# Editing a minibinder against a hemerythrin-like domain

The site on this Holophagaceae hemerythrin-like domain-containing protein posed a mixed chemical problem: a largely nonpolar surface, formed by helices and a connecting loop, lay between basic and acidic side chains. A binder had to cover it while accommodating both charges. The structures and binding effects below came from a prediction model and are presumably reasonable estimates, but none was measured.

Target sequence: MLIQWSPKFATGNALVDRQHQALFEAVNAFDENLEAGMSRERLDETLDFLARYVQEHFSTEEFLMLGAGFPGLARHKQEHDRLIARVKFIRDLRDQDPALVPAEGLARFLGDWLQSHILGWDLALFDHLRTHPQPGAPQ

Starting binder sequence: QEEELLEFFYEMFSDYRYDLDFFLEIVIRALIENGVSPEEIEIFVSQFREEFEEFIEEAAEDGDRDYFERALKEKMEEFMERFARIIRRRQ

Predicted structure:
């Protein structure tokens, strides 16, 4: 297991926490499939799934930030956009020639990014939302 | 004038399309995983840094932001082709 969920990652928002746990599982599955020698095609399908799910997850967080009028939205979204671009770069490398992609390094990168982003950005977002409740704001 | 260009360049480095640190990390890891020697990797990285620094100095003198962005894209494509050729020779 490359990355392990624990309560320190919990934001307190049930939907976001479930999405984070699903991302942990997807990264771990990607890493486990590499170790098991799964086909390159299967690994590429997993990468494409991760790319799509990350975009959906980021849309969820950005929607919450927008609805709450979160003053840090632009900076937080910039972190999201940067990961999306990095993943796109890797997928472009794969499309050119799969041999250009360092698959082992990619799994570690995604796991490290996810853990750091939650601890450094998402926890701060949801601490703010808890201390600055607004009428109609999502739970 | 140079400060405005440095600001624009700094923004492009922060831009998702021109994340040079990530680009180099991925390239180095891929070269290692494909059995490229440390000496050959060092030569590639050194050439990249020298050519990129020269490109930045020339682009900063022109002051045309649209030209700079297009030229940077072309320069990165050239580096990507060299990287790909090194990998393909190992296959």
């Amino acid at each position: 297991m490359l990355i392990q969920w624990s309560p320190k990652f919990a934001t307190g928002n049930a939907l976001v926490d479930r999405q984070h746990q699903a991302l942990f599982e997807a990264v771990n599955a990607f890493d486990e499939n590499l170790e098991a020698g799964m086909s390159r095609e299967r690994l590429d399908e997993t990468l494409d799934f991760l790319a799509r799910y990350v975009q959906e997850h980021f849309s969820t967080e950005e929607f919450l930030m927008l609805g709450a009028g979160f003053p840090g939205l632009a900076r937080h979204k910039q972190e999201h956009d940067r990961l999306i671009a990095r993943v796109k770069f890797i997928r472009d490398l794969r499309d050119q020639d799969p041999a250009l992609v360092p698959a082992e390094g990619l799994a570690r990168f995604l796991g490290d990014w996810l853990q750091s982003h939650i601890l450094g950005w998402d926890l701060a977002l949801f601490d703010h939302l808890r201390t600055h409740p607004q009428p109609g704001a999502p739970q | 004038q140079e400060e405005e260009l440095l600001e624009f360049f700094y923004e492009m480095f922060s831009d998702y399309r021109y994340d040079l640190d990530f680009f180099l990390e991925i390239v180095i890891r891929a070269l290692i995983e494909n059995g490229v020697s440390p000496e050959e990797i060092e030569i590639f990285v050194s050439q990249f840094r020298e050519e990129f620094e020269e490109f930045i100095e020339e682009a900063a003198e022109d002051g045309d932001r649209d030209y700079f962005e297009r030229a940077l894209k072309e320069k990165m494509e050239e580096f990507m082709e060299r990287f790909a050729r090194i990998i393909r020779r190992r296959q």

The 91-residue binder met the target through its first and third helices. Each variant was compared with the parent sequence, meaning the best design up to that point. All edits were to the binder.

## Variant 1: D19Q and A30I

D19Q with A30I was predicted to impair binding severely. In helix 1, D19 had formed salt bridges with target R82 and R86, and A30 had rested against target P102. The variant could not be placed reliably, so lost charge and added bulk were both possible causes.

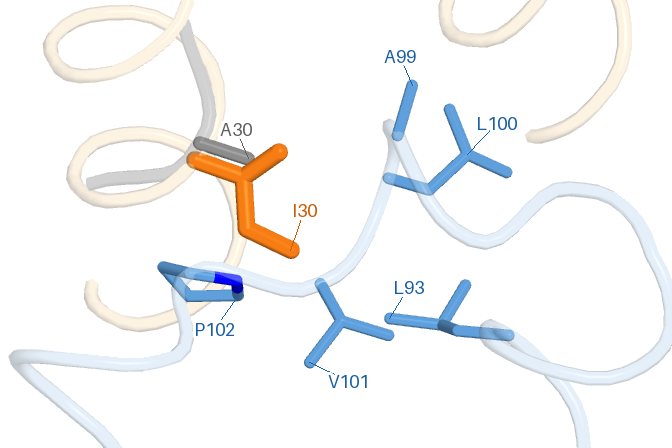
A30I overlaid on the parent pose near target L100 and P102, with the old side chain gray, the new one orange and target residues blue. Throughout, dashed lines are the polar contacts of just the one model drawn; only those that persist from model to model count as bonds in the text.

## Variant 2: D19E and A30M

Predicted affinity fell sharply with D19E and A30M, and no dependable complex emerged. Glutamate preserved the charge facing the target arginines but lengthened the side chain, while methionine may have crowded target P102.

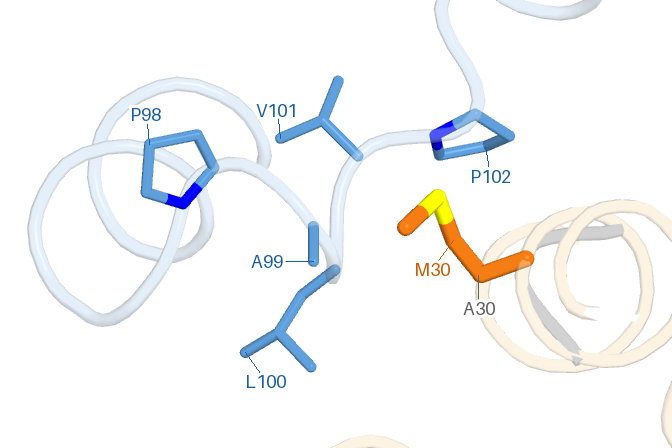
A30M overlaid on the parent pose near target L100, V101 and P102.

## Variant 3: D19E and Q91L

The D19E/Q91L variant was expected to be a weaker binder. It adopted another pose, with E19 against target F89 instead of the arginines, so conserving charge had not conserved the salt bridges. At the C-terminus, leucine lost the marginal contacts of Q91 with target D97 and A99.

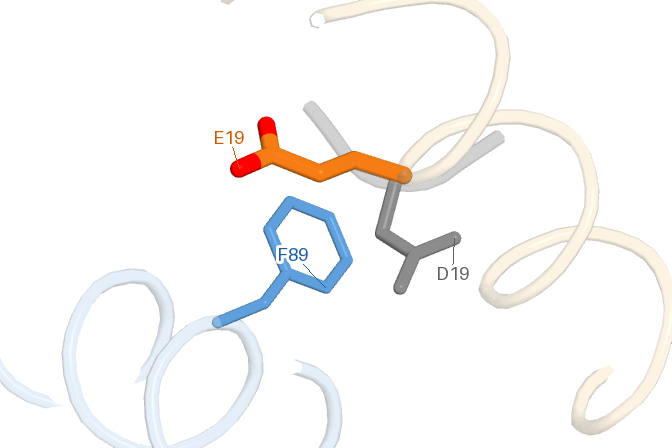
D19E beside target F89, with the old binder overlaid on the new pose.

## Variant 4: F83H and Q91F

F83H plus Q91F had a strongly negative predicted effect, leaving the binding mode uncertain. F83, in helix 3, had lain against target L100, which a more polar histidine might cover poorly. The new terminal phenylalanine could also have contributed.

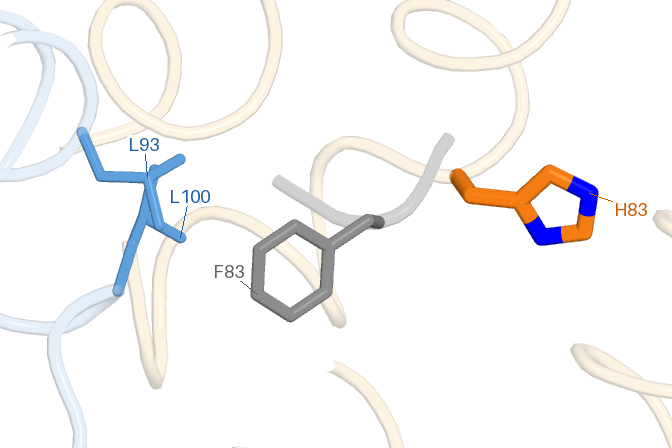
F83H overlaid on the parent pose near target L93 and L100.

## Variant 5: E33Y and A84N

With E33Y and A84N, predicted affinity decreased greatly. E33, in helix 1, had touched target P102 close to the like-charged E104; in an altered pose, Y33 met target D97 and L100 instead. Polar N84, in helix 3, lost alanine's contact with L100. Any relief of charge repulsion apparently did not compensate.

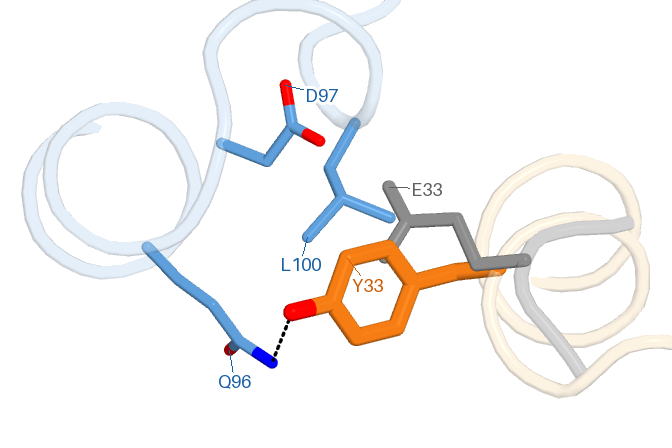
E33Y near target Q96, D97 and L100, with the old binder overlaid on the new pose.

## Variant 6: D15Y

D15Y alone was predicted to impair binding. This helix 1 position had made no lasting target contact, whereas tyrosine reached target Q78 and R82. However, binder M80 lost target L93, suggesting that a peripheral gain had cost nonpolar packing elsewhere.

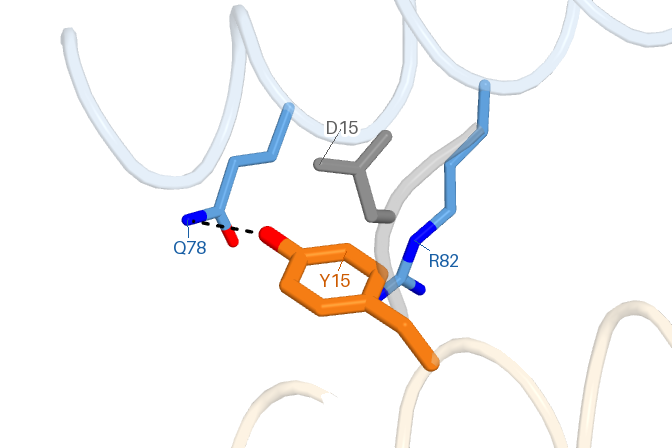
D15Y near target Q78 and R82, with the old binder overlaid on the new pose.

## Variant 7: F23Y and I26V

F23Y with I26V left predicted affinity essentially unchanged, and the parent sequence was kept. The pose shifted. Y23 retained phenylalanine's contact with target F89, added L93 and hydrogen-bonded to the L100 backbone. Position 26, also in helix 1, kept target P102 but exchanged F89 and I90 for G105, L106 and F109.

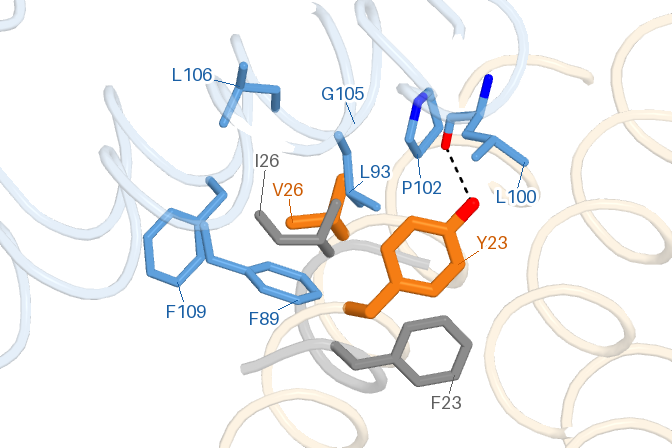
F23Y and I26V near target F89, L100, P102 and F109, with the old binder overlaid on the new pose.

## Variant 8: A84L and Q91I

A much weaker binder was expected from A84L and Q91I. No trustworthy pose was obtained. Leucine may have been too large where A84 met target L100, although the nonpolar replacement of terminal Q91 was not tested separately.

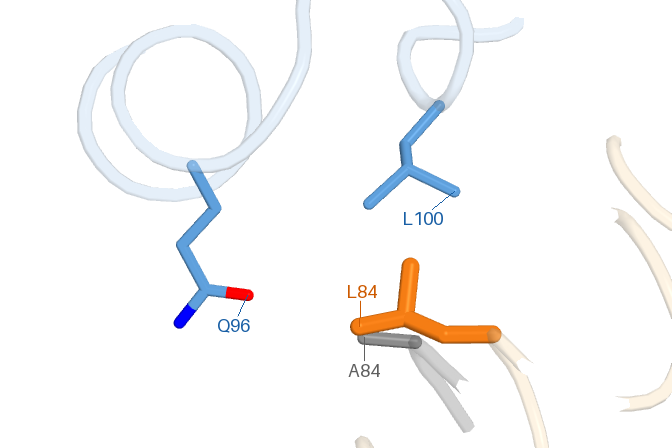
A84L near target Q96 and L100.

## Variant 9: Q91R

The predicted effect of Q91R was neutral, and it was not adopted. Arginine turned a glancing contact with target D97 into a salt bridge, but binder R88 lost its own bridge to D97. One ion pair seemed simply to replace another.

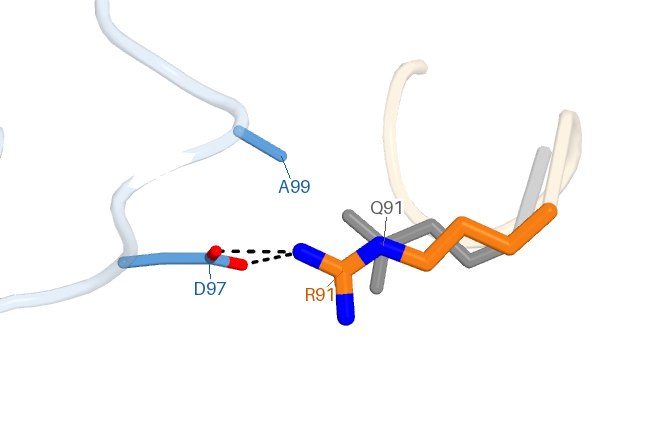
Q91R near target D97 and A99.

## Variant 10: D19Q

On its own, D19Q decreased predicted affinity. Neutral glutamine only grazed target R82, A85 and R86, and binder N34 lost its hydrogen bond to the target A99 backbone. The loss of both salt bridges was a likely cause. The milder decline than in variant 1 suggested that A30I had added to the damage there.

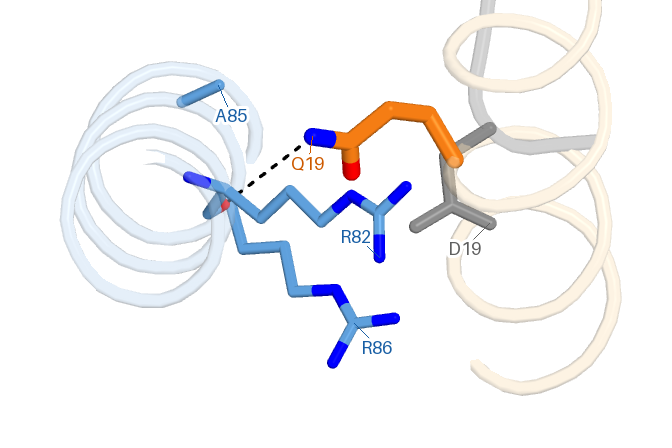
D19Q near target R82, A85 and R86.

## Variant 11: R29D

R29D was predicted to improve binding and was carried into the parent sequence. In helix 1, arginine had touched target P102 and G105; aspartate kept only P102, while binder E33 gained contact with target E104. Reversing the charge near target R108 may have helped, although no salt bridge to it appeared.

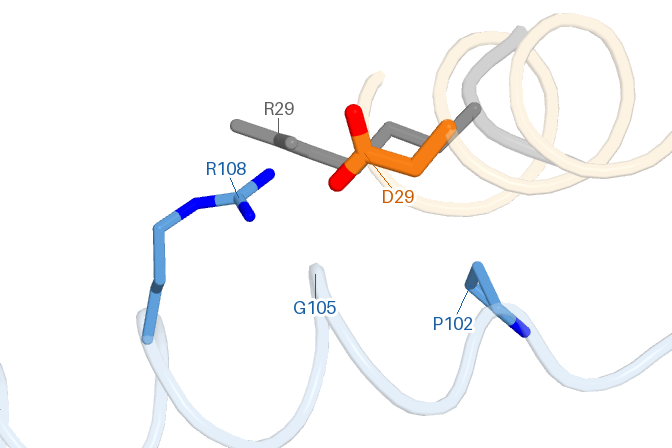
R29D near target P102, G105 and R108.

## Variant 12: E33A and R90Y

E33A with R90Y greatly reduced predicted affinity, and the complex was poorly defined. In the new parent sequence, E33 hydrogen-bonded to the backbone of target A103, E104 and G105. A carboxylate suits the exposed amides at the start of a helix, and alanine could not substitute. R90, in helix 3, had no persistent target contact, but its edit could not be ruled out as a cause.

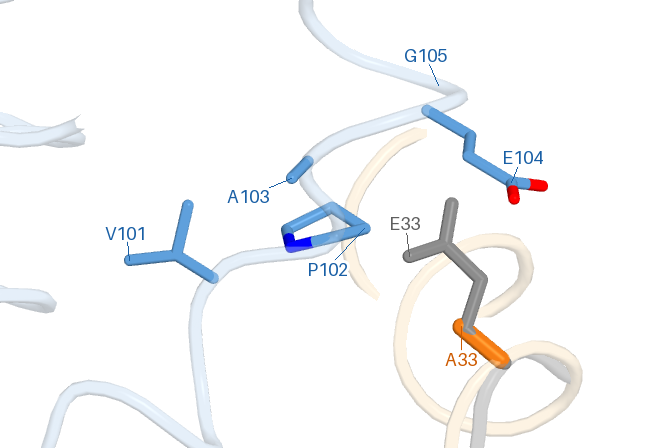
E33A overlaid on the parent pose near target P102, A103, E104 and G105.

## Variant 13: F22L and A84V

The predicted effect of F22L and A84V was strongly negative. The helix 1 ring of F22 had contacted target R86, F89, I90 and F109, whereas leucine merely brushed R86. V84 still met target L100, and binder I26 gained R86. These contacts pointed toward the lost ring, without isolating it.

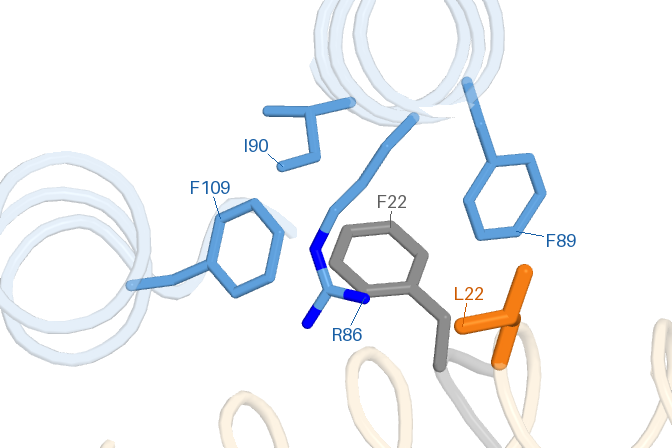
F22L near target R86, F89, I90 and F109.

## Variant 14: E25I and M80V

E25I and M80V together were predicted to impair binding greatly, yielding no credible placement. E25, in helix 1, had only skimmed target F109. M80, in helix 3, had reached target F89 and L93, which a short, branched valine might have failed to do.

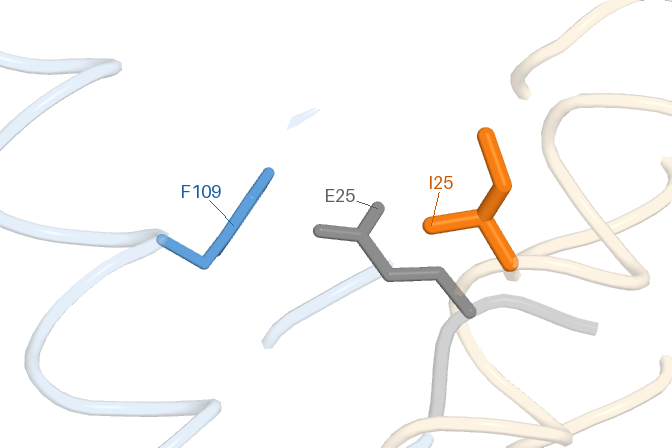
E25I overlaid on the parent pose near target F109.

## Variant 15: F22Y and F83K

Predicted affinity dropped steeply with F22Y and F83K, and the pose was unresolved. Tyrosine added a hydroxyl to the ring that had met target F89 and I90, and lysine put a charge where phenylalanine had covered target L100. Either polar group could have been costly to bury.

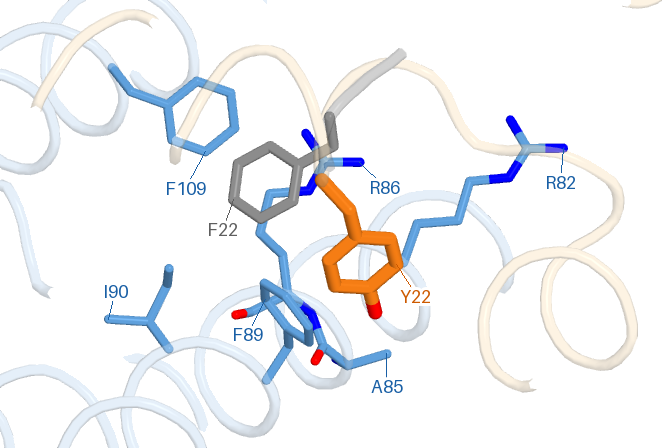
F22Y near target R86, F89, I90 and F109.

## Variant 16: A84Y and R88H

The A84Y/R88H variant was expected to be a far weaker binder and lacked a reliable pose. Both edits lay in helix 3. Tyrosine added bulk facing target L100, and the shorter, mostly neutral histidine was unlikely to maintain the R88 salt bridge with target D97.

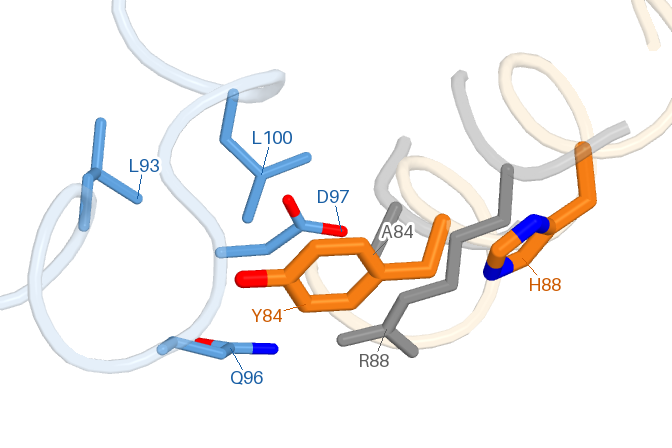
A84Y and R88H overlaid on the parent pose near target L93, D97 and L100.

## Variant 17: F23R and I87V

F23R with I87V had a positive predicted effect, and both entered the parent sequence. R23 still met target F89, as arginine can lie along an aromatic ring, and the smaller V87 in helix 3 kept target A99 and L100.

Elsewhere, binder E25 formed a salt bridge with target R86, which I26 now also touched. Binder F22 gained target A85 but lost I90 and F109, and the bridge from binder R88 to target D97 disappeared. This rearrangement may have explained the gain, but neither edit could be credited alone.

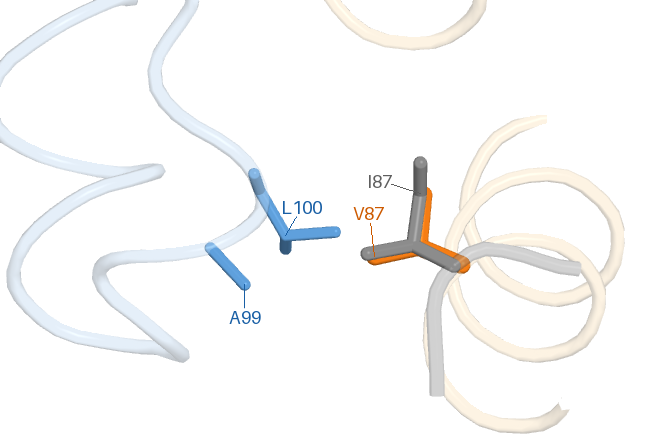
I87V near target A99 and L100.

## Variant 18: I26V and F83Y

I26V plus F83Y lowered predicted affinity. V26 kept target F89, I90 and P102 but lost R86, while Y83 stayed against target L100 and hydrogen-bonded to its backbone. Binder D29 gained target G105, Q91 gained A99, and R88 recovered its bridge to D97, but N34 lost its hydrogen bond to A99. The contacts did not clearly explain the decline.

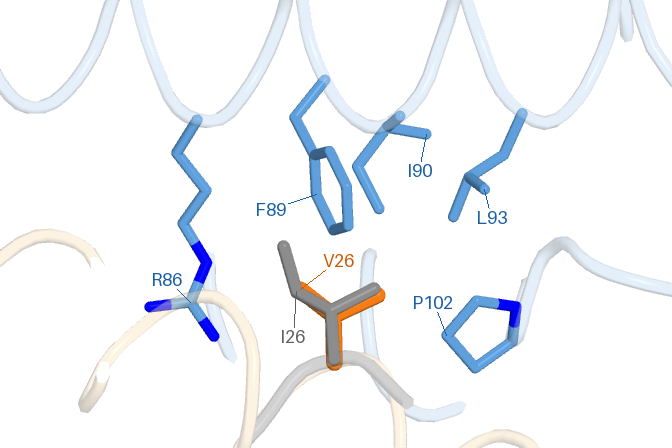
I26V near target R86, F89, I90 and P102.

## What the predictions favored

The best design was variant 17, carrying F23R, R29D and I87V. Its interface was modelled with confidence, and it was expected to be a much stronger binder than the starting design.

Final binder sequence: QEEELLEFFYEMFSDYRYDLDFRLEIVIDALIENGVSPEEIEIFVSQFREEFEEFIEEAAEDGDRDYFERALKEKMEEFMERFARIVRRRQ

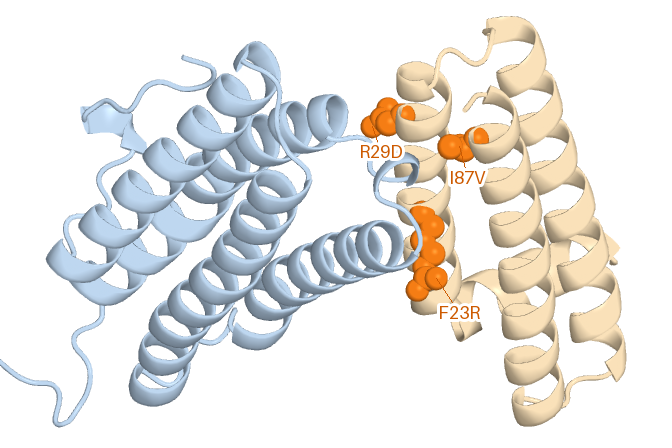
The final complex, with the target pale blue, the binder pale orange and side chains differing from the start shown as orange spheres.

The predictions favored nonpolar coverage of target F89, I90 and L100, supplied by binder F22, I26, M80, F83 and V87, with R23 also against F89. Alanine appeared to suit positions 30 and 84, facing target P102 and L100. Around this core, they favored aspartate at 29, E33 and N34 hydrogen-bonded to the target backbone, and acidic residues toward the target arginines. In the final model, E25 bridged target R86 and Y18 met R82; D19 remained, though its salt bridges were no longer evident.

Removing the charge at 19 and adding a ring at 15 were each disfavored in the starting design. On the less certain evidence of paired edits, the predictions also argued against enlarging A30 or A84, shortening M80, replacing F22 or E33, and making position 83 polar.